# Side-chain swaps in a minibinder for an AraC effector-binding domain

The target is an AraC effector-binding domain-containing protein from Spirochaetota.

Target sequence: MGEYQVTVKSLNPVSVIFKEKTGPYWELGELFQECFAWAAKNSSELVGAIMAIYYDNPKDTPVEKCRAAVCVPVKNETNATEGFQKMVLSHNASAQVTYKGPYYAAEKMKAYQALRDWIAKNSEYTLAENFLIEAYLNSPVNTKEEDLITEISIPIKKK

Starting binder: ETKEFFKSLEDSLNEEALEVVKEVYNLLDPEDKKSFIKYLKKFLKEKKSSSDSSSKISAEALQVVYIFYLFFLR

Predicted structure:
């Protein structure tokens, strides 16, 4: 049974090196490449998986105004370089599902549906923010696409 | 109109990408199917204008179309 389990996780603050882009999300490829390249050059600084944050829904926001960030979690003392910025990501909690498989497979939709269904049914939490986070827990460089792991998180708070 | 759009995808998407789009469409609620088609049309229109029109779009290039999933949480 390929049902996805939604978990609630408390989040510790984390420092990230990041860049933002405004525009159609299908133009994010270069931003991803910049961030992966920075992470490869600065591998000793990393403390977590590279993340994408999608701030806007193209259903409700013109594609040219959609905002996203690609973030590299780093040690607190790590400084931003090469035009990157730094911030602390701090959220009270998130609702999460873990998806295993290719980034572009329709099966990933079922993971998102599990999150949507959980939000609608649960009695304790509501959305804290309107954005979503994908964390890429392993790398396609050395991982078969069937074994890729994406952690999908949405910020929540108590009702 | 929807049938006409899906027939046109054969000219724009390779076989793997077309399969993914069809599977996603079939999983969506009716209201979300309309929004998905609108978003996909805009994506394909911009991709054709910015790239060689003889090349078909691969499933890998569709990764950003999956971001539409992110916003079924309302």
């Amino acid at each position: 049974m390929g049902e996805y389990q939604v978990t609630v996780k408390s989040l510790n603050p984390v420092s990230v090196i990041f860049k933002e882009k405004t525009g159609p999300y299908w133009e994010l490829g270069e931003l991803f490449q910049e961030c992966f390249a920075w992470a490869a050059k600065n591998s000793s600084e990393l403390v977590g998986a590279i993340m994408a944050i999608y701030y806007d829904n193209p259903k409700d926001t013109p594609v040219e105004k959609c905002r996203a960030a690609v973030c590299v979690p780093v040690k607190n003392e790590t400084n931003a370089t090469e035009g990157f910025q730094k911030m602390v990501l701090s959220h009270n909690a998130s609702a999460q599902v873990t998806y295993k498989g290719p980034y572009y497979a329709a099966e990933k939709m079922k993971a998102y549906q599990a999150l949507r269904d959980w939000i609608a049914k649960n009695s304790e939490y509501t959305l804290a923010e309107n954005f979503l986070i994908e964390a890429y827990l392993n790398s396609p460089v050395n991982t078969k696409e069937e074994d890729l792991i994406t952690e999908i998180s949405i910020p929540i708070k108590k009702k | 109109e929807t049938k006409e759009f899906f027939k046109s995808l054969e000219d724009s998407l390779n076989e793997e990408a077309l399969e993914v789009v069809k599977e996603v469409y079939n999983l969506l609620d009716p209201e979300d199917k309309k929004s998905f088609i609108k978003y996909l049309k805009k994506f394909l229109k911009e991709k054709k204008s910015s790239s060689d029109s003889s090349s078909k779009i691969s499933a890998e290039a569709l990764q950003v179309v999956y971001i539409f999933y992110l916003f079924f949480l309302r």

All structures and binding outcomes here are computed predictions, not measurements.

## F72S

Q: Binder F72, in helix 4, rests against target M109. Is the F72S mutant predicted to bind more strongly than the starting design?

A: Yes, more strongly. The serine hydrogen-bonds to target R116, and the binder shifts, bringing its E16 and V20 against target A106. A small polar side chain may suit the spot beside that arginine. This mutant becomes the reference, the best design so far, on which further swaps are made.

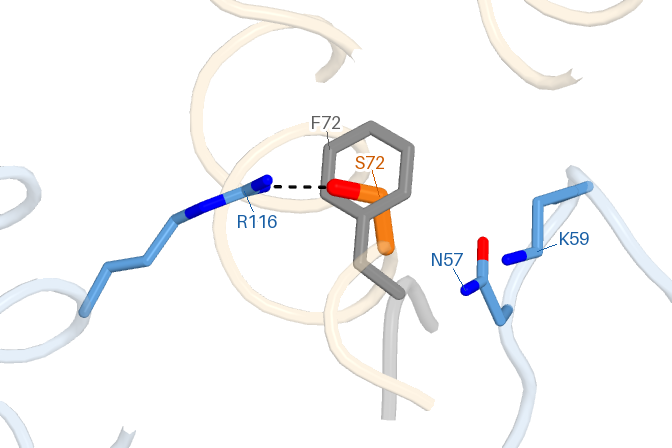
F72S near target N57, K59 and R116, with the old side chain gray, the new one orange and target residues blue. In every panel, a dashed line is a polar contact in that particular model; the discussion ignores those that don't recur across predictions.

## L73I

Q: Binder L73 lies against target R116 and I119. Suppose it were isoleucine. Would predicted binding suffer?

A: No, it improves, and L73I joins the reference. Isoleucine touches the same two residues, so the contacts don't explain the gain.

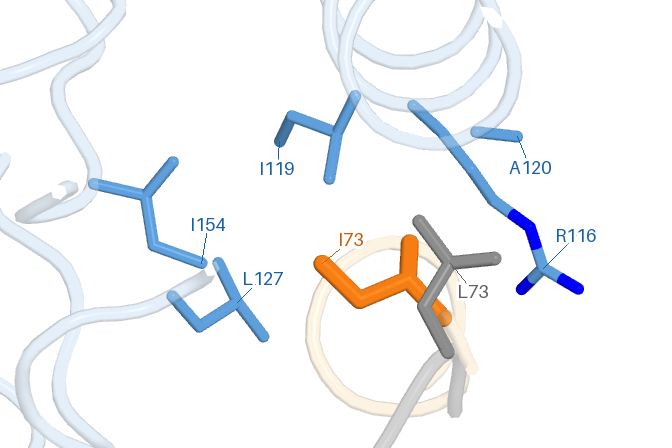
L73I with target R116, I119 and L127.

## E46R/A59N/Y69Q

Q: Binder E46 hydrogen-bonds to target W26, A59 touches target Y104, and Y69 covers target M109, Y112, Q113 and R116. Does E46R/A59N/Y69Q weaken predicted binding?

A: Yes, greatly. The pose shifts, R46 makes no hydrogen bond to target W26, N59 has no lasting contact, and Q69 only grazes the target. Losing the ring at 69 is a plausible cause, but the three swaps can't be separated.

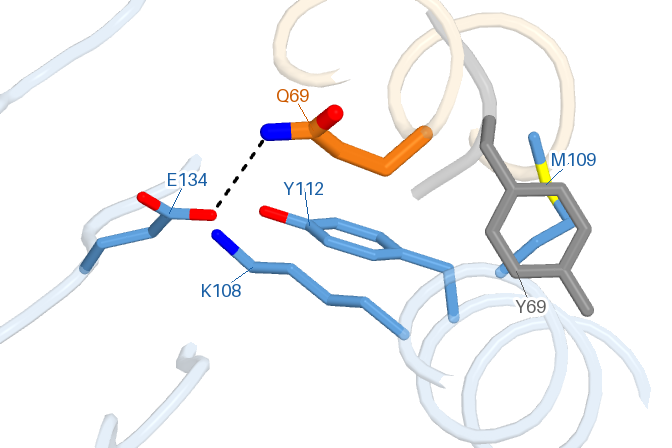
Y69Q with target K108, M109 and Y112.

## E60Q

Q: Binder E60 only brushes target W26. How would E60Q change the modeled interaction?

A: It would weaken it. The glutamine brushes target W26 and Y104. The lost negative charge may matter, but such faint contacts offer no clear explanation.

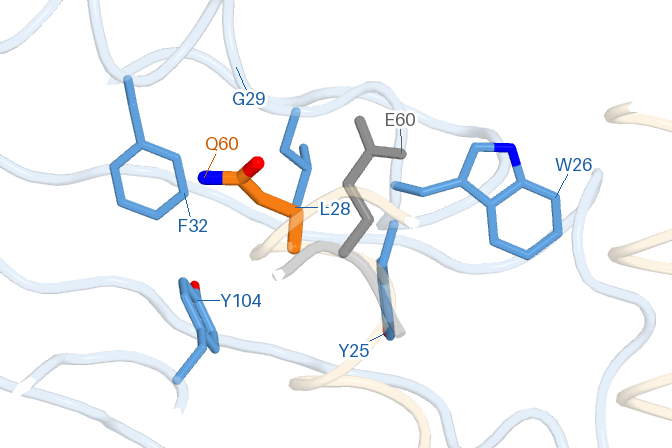
E60Q with target Y25, W26 and Y104.

## L62I

Q: Binder L62 leans on target Y104. Is L62I a predicted improvement over the reference?

A: No, it's a large step backward. Isoleucine still meets target Y104, while binder L70 loses touch with target R116. That small change hardly accounts for the size of the drop.

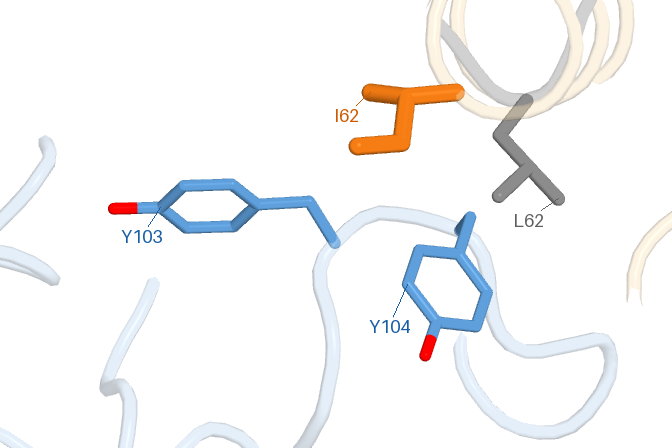
L62I with target Y103 and Y104.

## Y66L/Y69F

Q: Binder Y66 touches target K108, M109 and Y112 and hydrogen-bonds to the backbone of target A105. Binder Y69 spans target M109, Y112, Q113 and R116. Is Y66L/Y69F expected to be a stronger binder?

A: Yes, stronger, and both swaps enter the reference. L66 gives up the hydrogen bond, but both side chains keep their other partners, and binder Q63 trades a hydrogen bond to target Y54 for one to K108. The surface around target M109 and Y112 seems content with purely hydrophobic partners, though neither swap can claim the gain alone.

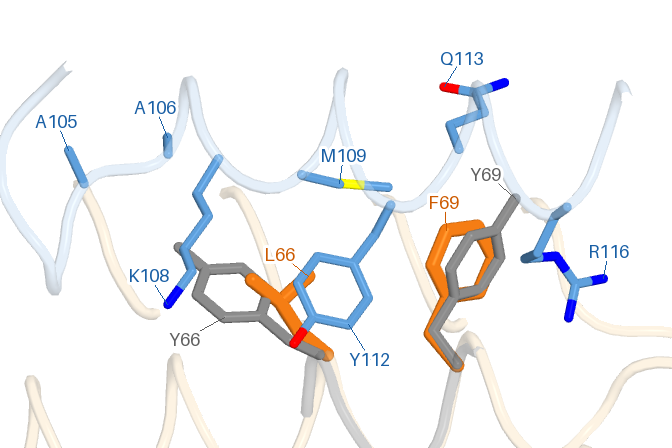
Y66L/Y69F with target K108, M109, Y112, Q113 and R116.

## L70E

Q: Binder L70 nestles among target Y112, L115, L132 and I154. Suppose it were glutamate. Would the modeled binder be poorer?

A: Yes, poorer. The glutamate reaches only target Y112 and L132, and binder Q63 loses its hydrogen bonds to target K108 and E134. A polar group probably pays to shed its water in this greasy pocket and gets little back.

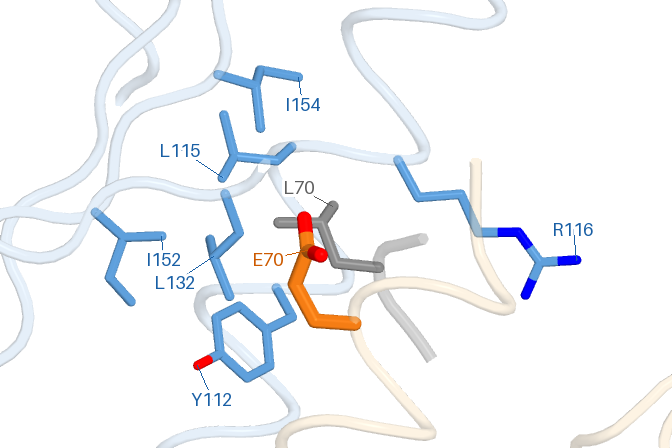
L70E with target Y112, L115, L132 and I154.

## S72R

Q: Binder S72 hydrogen-bonds to target R116. Does S72R make for weaker predicted binding?

A: Yes, far weaker. The hydrogen bond gives way to two positive charges side by side, and the binder shifts, pulling its E16 off target A105 and A106. Both bulk and repulsion could contribute.

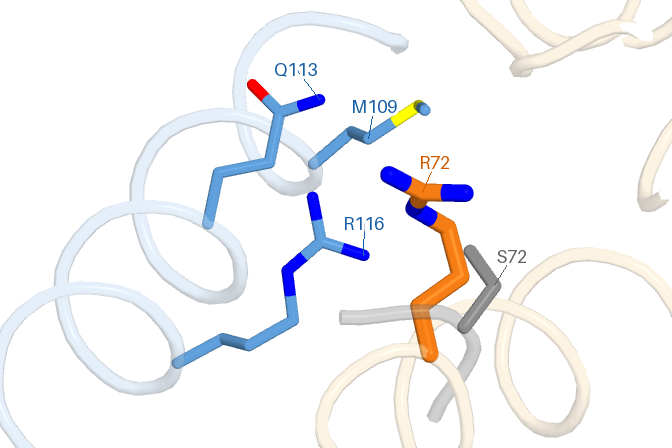
S72R with target M109, Q113 and R116.

## E46Y/F69R/L70K

Q: Binder E46 hydrogen-bonds to target W26, F69 lies across target M109 and Y112, and L70 fills the pocket by target L115 and L132. How would E46Y/F69R/L70K change the computed interaction?

A: It would weaken it severely. The pose moves, Y46 touches target W26 without the hydrogen bond, R69 skims the surface, and K70 finds no stable partner. Putting two charges on a hydrophobic face is the likely problem, although no swap is isolated here.

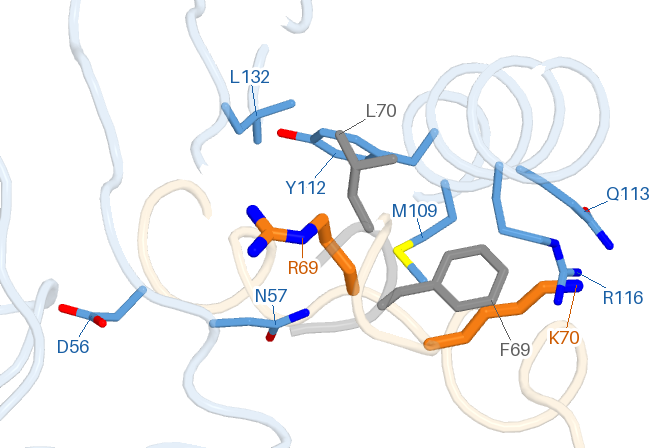
F69R/L70K with target M109, Y112, R116 and L132.

## S72I

Q: S72I puts a branched hydrocarbon in place of the binder serine that bonds to target R116. Is it a predicted improvement on the reference?

A: No, it's a major setback. Isoleucine touches target Q113 and R116 but cannot hydrogen-bond through its side chain, and the shifted binder again loses its E16 contacts. Since no charge is added, size or the missing hydroxyl looks like the common thread at 72.

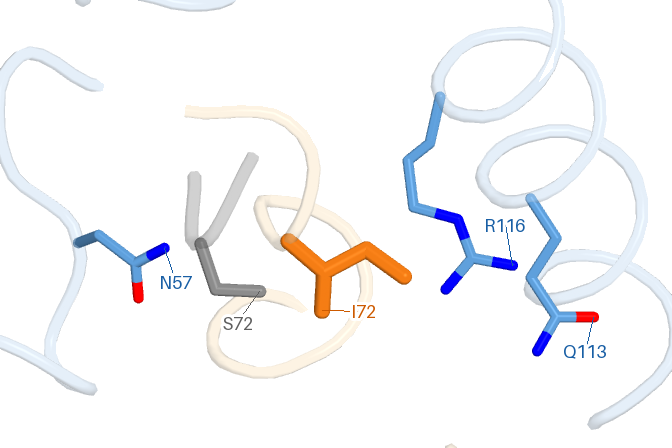
S72I with target N57, Q113 and R116.

## L27F/A59G

Q: Binder L27, in helix 2, grazes target M109, Q113 and R116, while binder A59 sits against target Y104. Is L27F/A59G a stronger binder in the model?

A: No, it's weaker. F27 settles against target R116, but G59 hardly reaches target Y104. Glycine removes a methyl group and tends to loosen helices, which may outweigh anything the new ring adds.

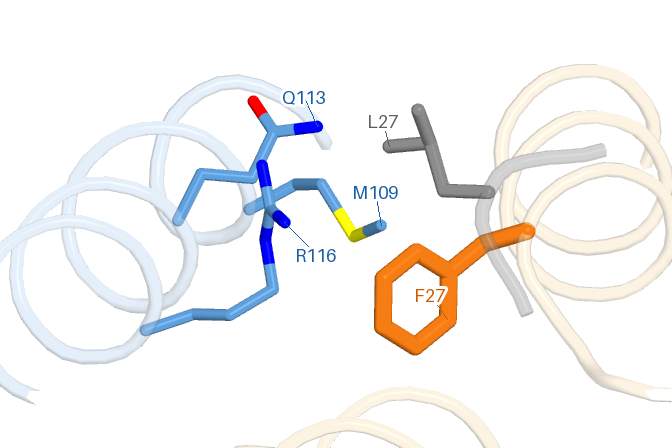
L27F with target M109, Q113 and R116.

## L70Q

Q: Suppose binder L70, surrounded by target Y112, L115, L132 and I154, became glutamine. Would predicted binding be poorer?

A: Yes, much poorer. Glutamine keeps these neighbors except L115. A neutral amide fails here as glutamate does, suggesting that the pocket objects to polarity, charged or not.

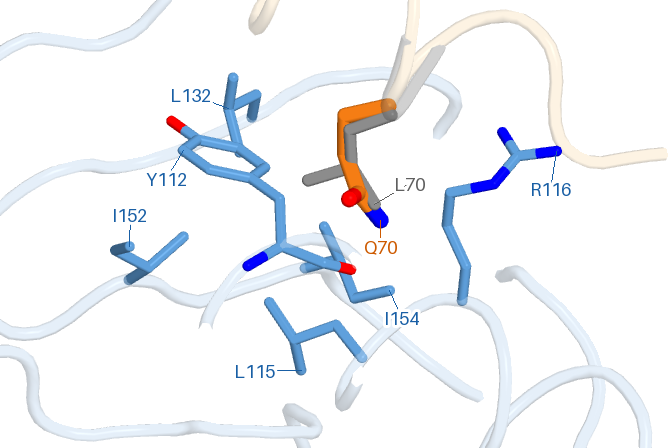
L70Q with target Y112, L115, L132 and I154.

## E10K/E46D/S72L

Q: Binder E10 has no lasting target contact, while E46 and S72 hydrogen-bond to target W26 and R116, respectively. Does E10K/E46D/S72L lower the expected affinity?

A: Yes, sharply. K10 stays clear of the target and D46 keeps the glutamate's contacts, but L72 loses the hydrogen bond and the pose shifts. Given the other swaps at 72, the leucine is the main suspect.

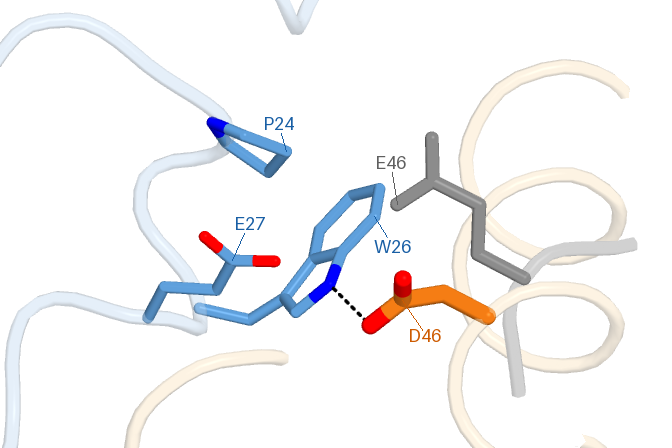
E46D with target P24, W26 and E27.

## E16R/F71Y

Q: Binder E16 touches target A105 and hydrogen-bonds to the backbone of A106. Binder F71 is enclosed by target Y54, D56, N57, P58, N130, F131 and L132. How would E16R/F71Y alter the predicted interaction?

A: It would weaken it greatly. In a shifted pose, R16 forms a salt bridge with target E145, and Y71 touches only target L132 and I154. The snug site at 71 may have no room for a hydroxyl, but the charge reversal could also be responsible.

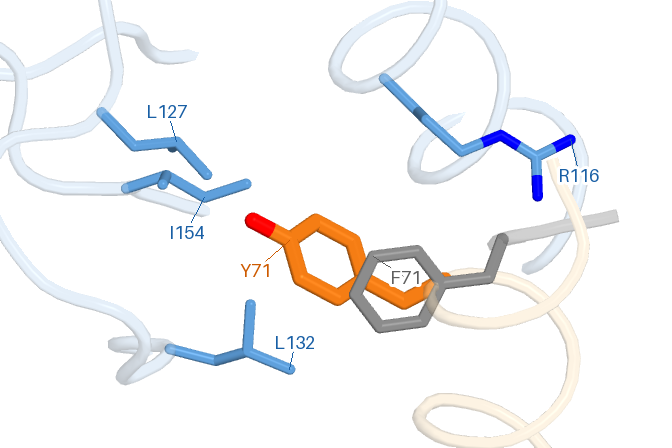
F71Y with target R116, L127, L132 and I154.

## K47F

Q: Binder K47, in helix 3, lies along target W26. Does K47F improve on the reference in the prediction?

A: No, it falls far behind. The phenylalanine does meet target W26, but the binder moves and its E16 leaves target A105 and A106. Perhaps a rigid ring can't fit where a flexible lysine does.

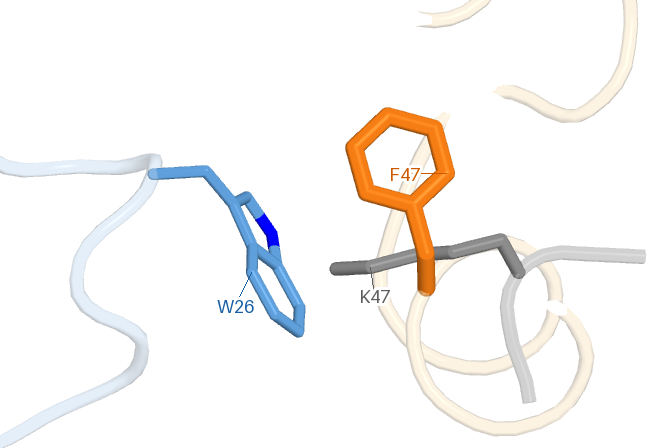
K47F with target W26.

## L62F/Q63M

Q: Binder L62 touches target Y104 and A105, and binder Q63 hydrogen-bonds to target K108 and E134. Is L62F/Q63M predicted to bind more strongly?

A: No, more weakly. F62 keeps the leucine's partners, but M63 touches only target Y25, and binder F68 and F71 lose target P58. The missing hydrogen bonds are a likely cost, though the larger residue at 62 may share the blame.

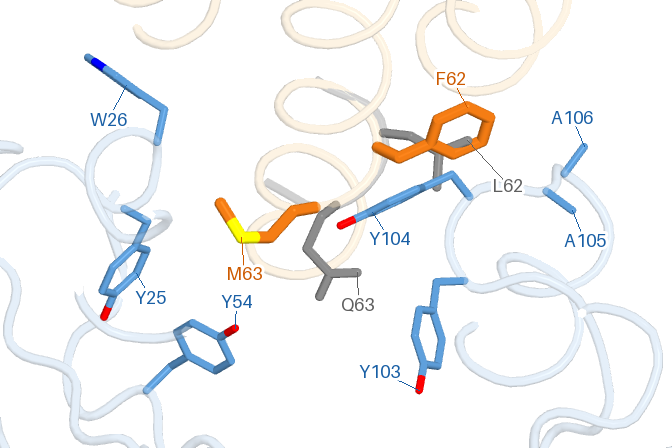
L62F/Q63M with target Y25, Y104 and A105.

## E46D/L62I/I73A

Q: Binder E46 bonds to target W26, L62 touches target Y104 and A105, and I73 meets target R116, I119 and L127. Suppose E46D/L62I/I73A were present. Would the modeled binder be poorer?

A: No, better, and all three swaps join the reference. D46 and I62 keep their predecessors' contacts, while A73 gives up only target L127. Elsewhere, binder K42 gains a salt bridge to target E64, binder Q63 bonds to target Y112, and binder L70 regains target R116.

A smaller residue at 73 might let the helix seat better, but no swap is isolated. L62I alone is strongly unfavorable in an earlier reference, so its effect is either offset here or depends on its neighbors.

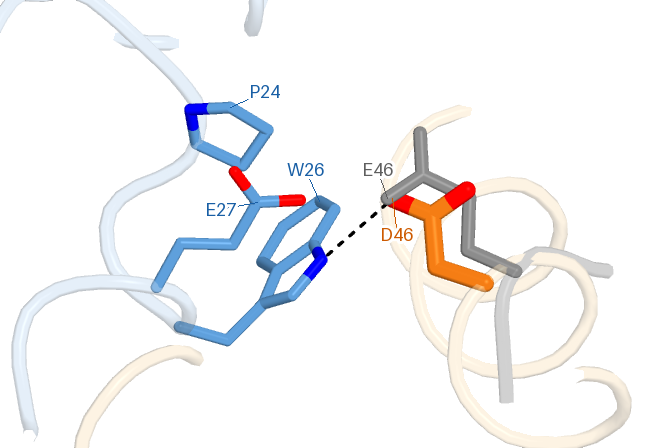
E46D with target P24, W26 and E27.

## A73S

Q: Binder A73 touches target R116 and I119. Does A73S weaken predicted binding?

A: No, it stays about the same, and the reference keeps alanine. Serine holds on to target R116 but not I119, suggesting that the latter contact matters little.

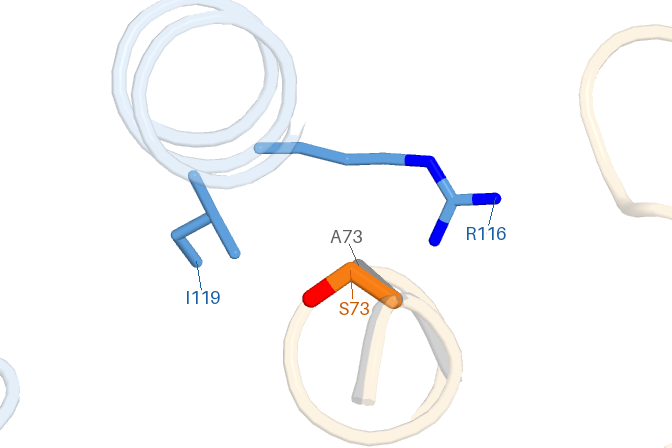
A73S with target R116 and I119.

## L40I/V64I

Q: Binder L40 has no regular target contact, and binder V64 rests on target Y25 and W26. How would L40I/V64I change the computed interaction?

A: It likely wouldn't change it, so the reference stands. I40 stays off the target, I64 keeps only target W26, and binder K42 loses its salt bridge to target E64. These conservative swaps seem tolerated together, and the bridge looks dispensable.

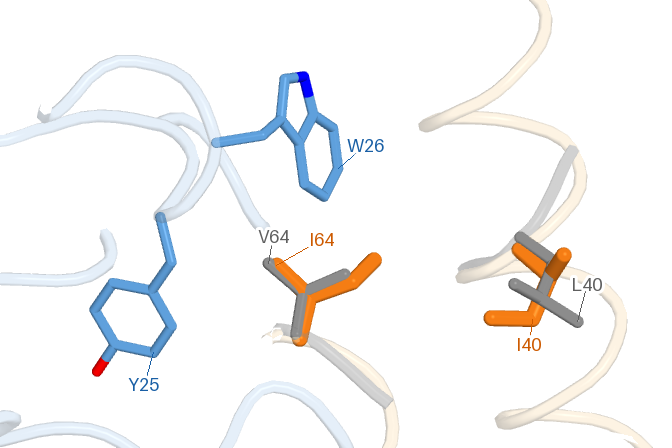
L40I/V64I with target Y25 and W26.

## The final design

The best design carries E46D/L62I/Y66L/Y69F/F72S/L73A relative to the start. It is predicted to bind far better than the starting design, with a confidently modeled interface.

Final binder: ETKEFFKSLEDSLNEEALEVVKEVYNLLDPEDKKSFIKYLKKFLKDKKSSSDSSSKISAEAIQVVLIFFLFSAR

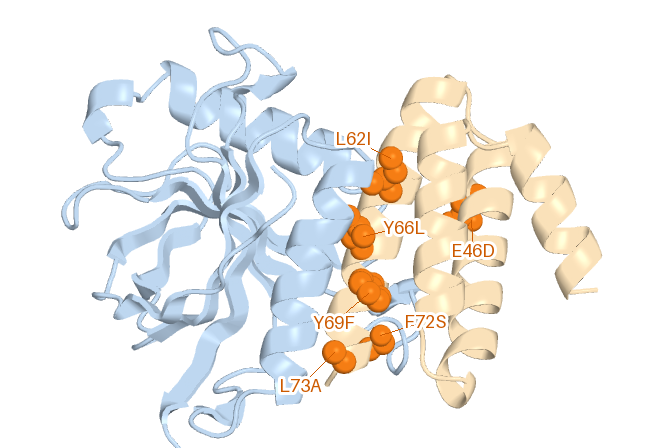
The final complex, with the target pale blue, the binder pale orange and side chains that differ from the start as orange spheres.

## What this target wants

The predictions favor a hydrophobic face on binder helix 4. L66 and F69 cover target M109 and Y112, L70 fills the pocket by target L115 and L132, and F71 sits among target Y54, P58 and F131. Leucine beats both polar residues tried alone at 70, while the evidence for 66, 69 and 71 comes from combined swaps.

Polar partners belong at particular spots. Serine is clearly favored at binder 72, beside target R116. The best design also keeps binder Q63 bonded to target K108, Y112 and E134, binder E16 to the backbone of target A106, and an acidic residue at binder 46 to target W26. Binder 73 can be small, with alanine and serine about equal.

The predictions argue against polar side chains at binder 70, bulky ones at 72, phenylalanine at 47 and glutamine at 60. They also suggest caution over removing the ring at 69, adding a hydroxyl at 71, or making L62I on its own.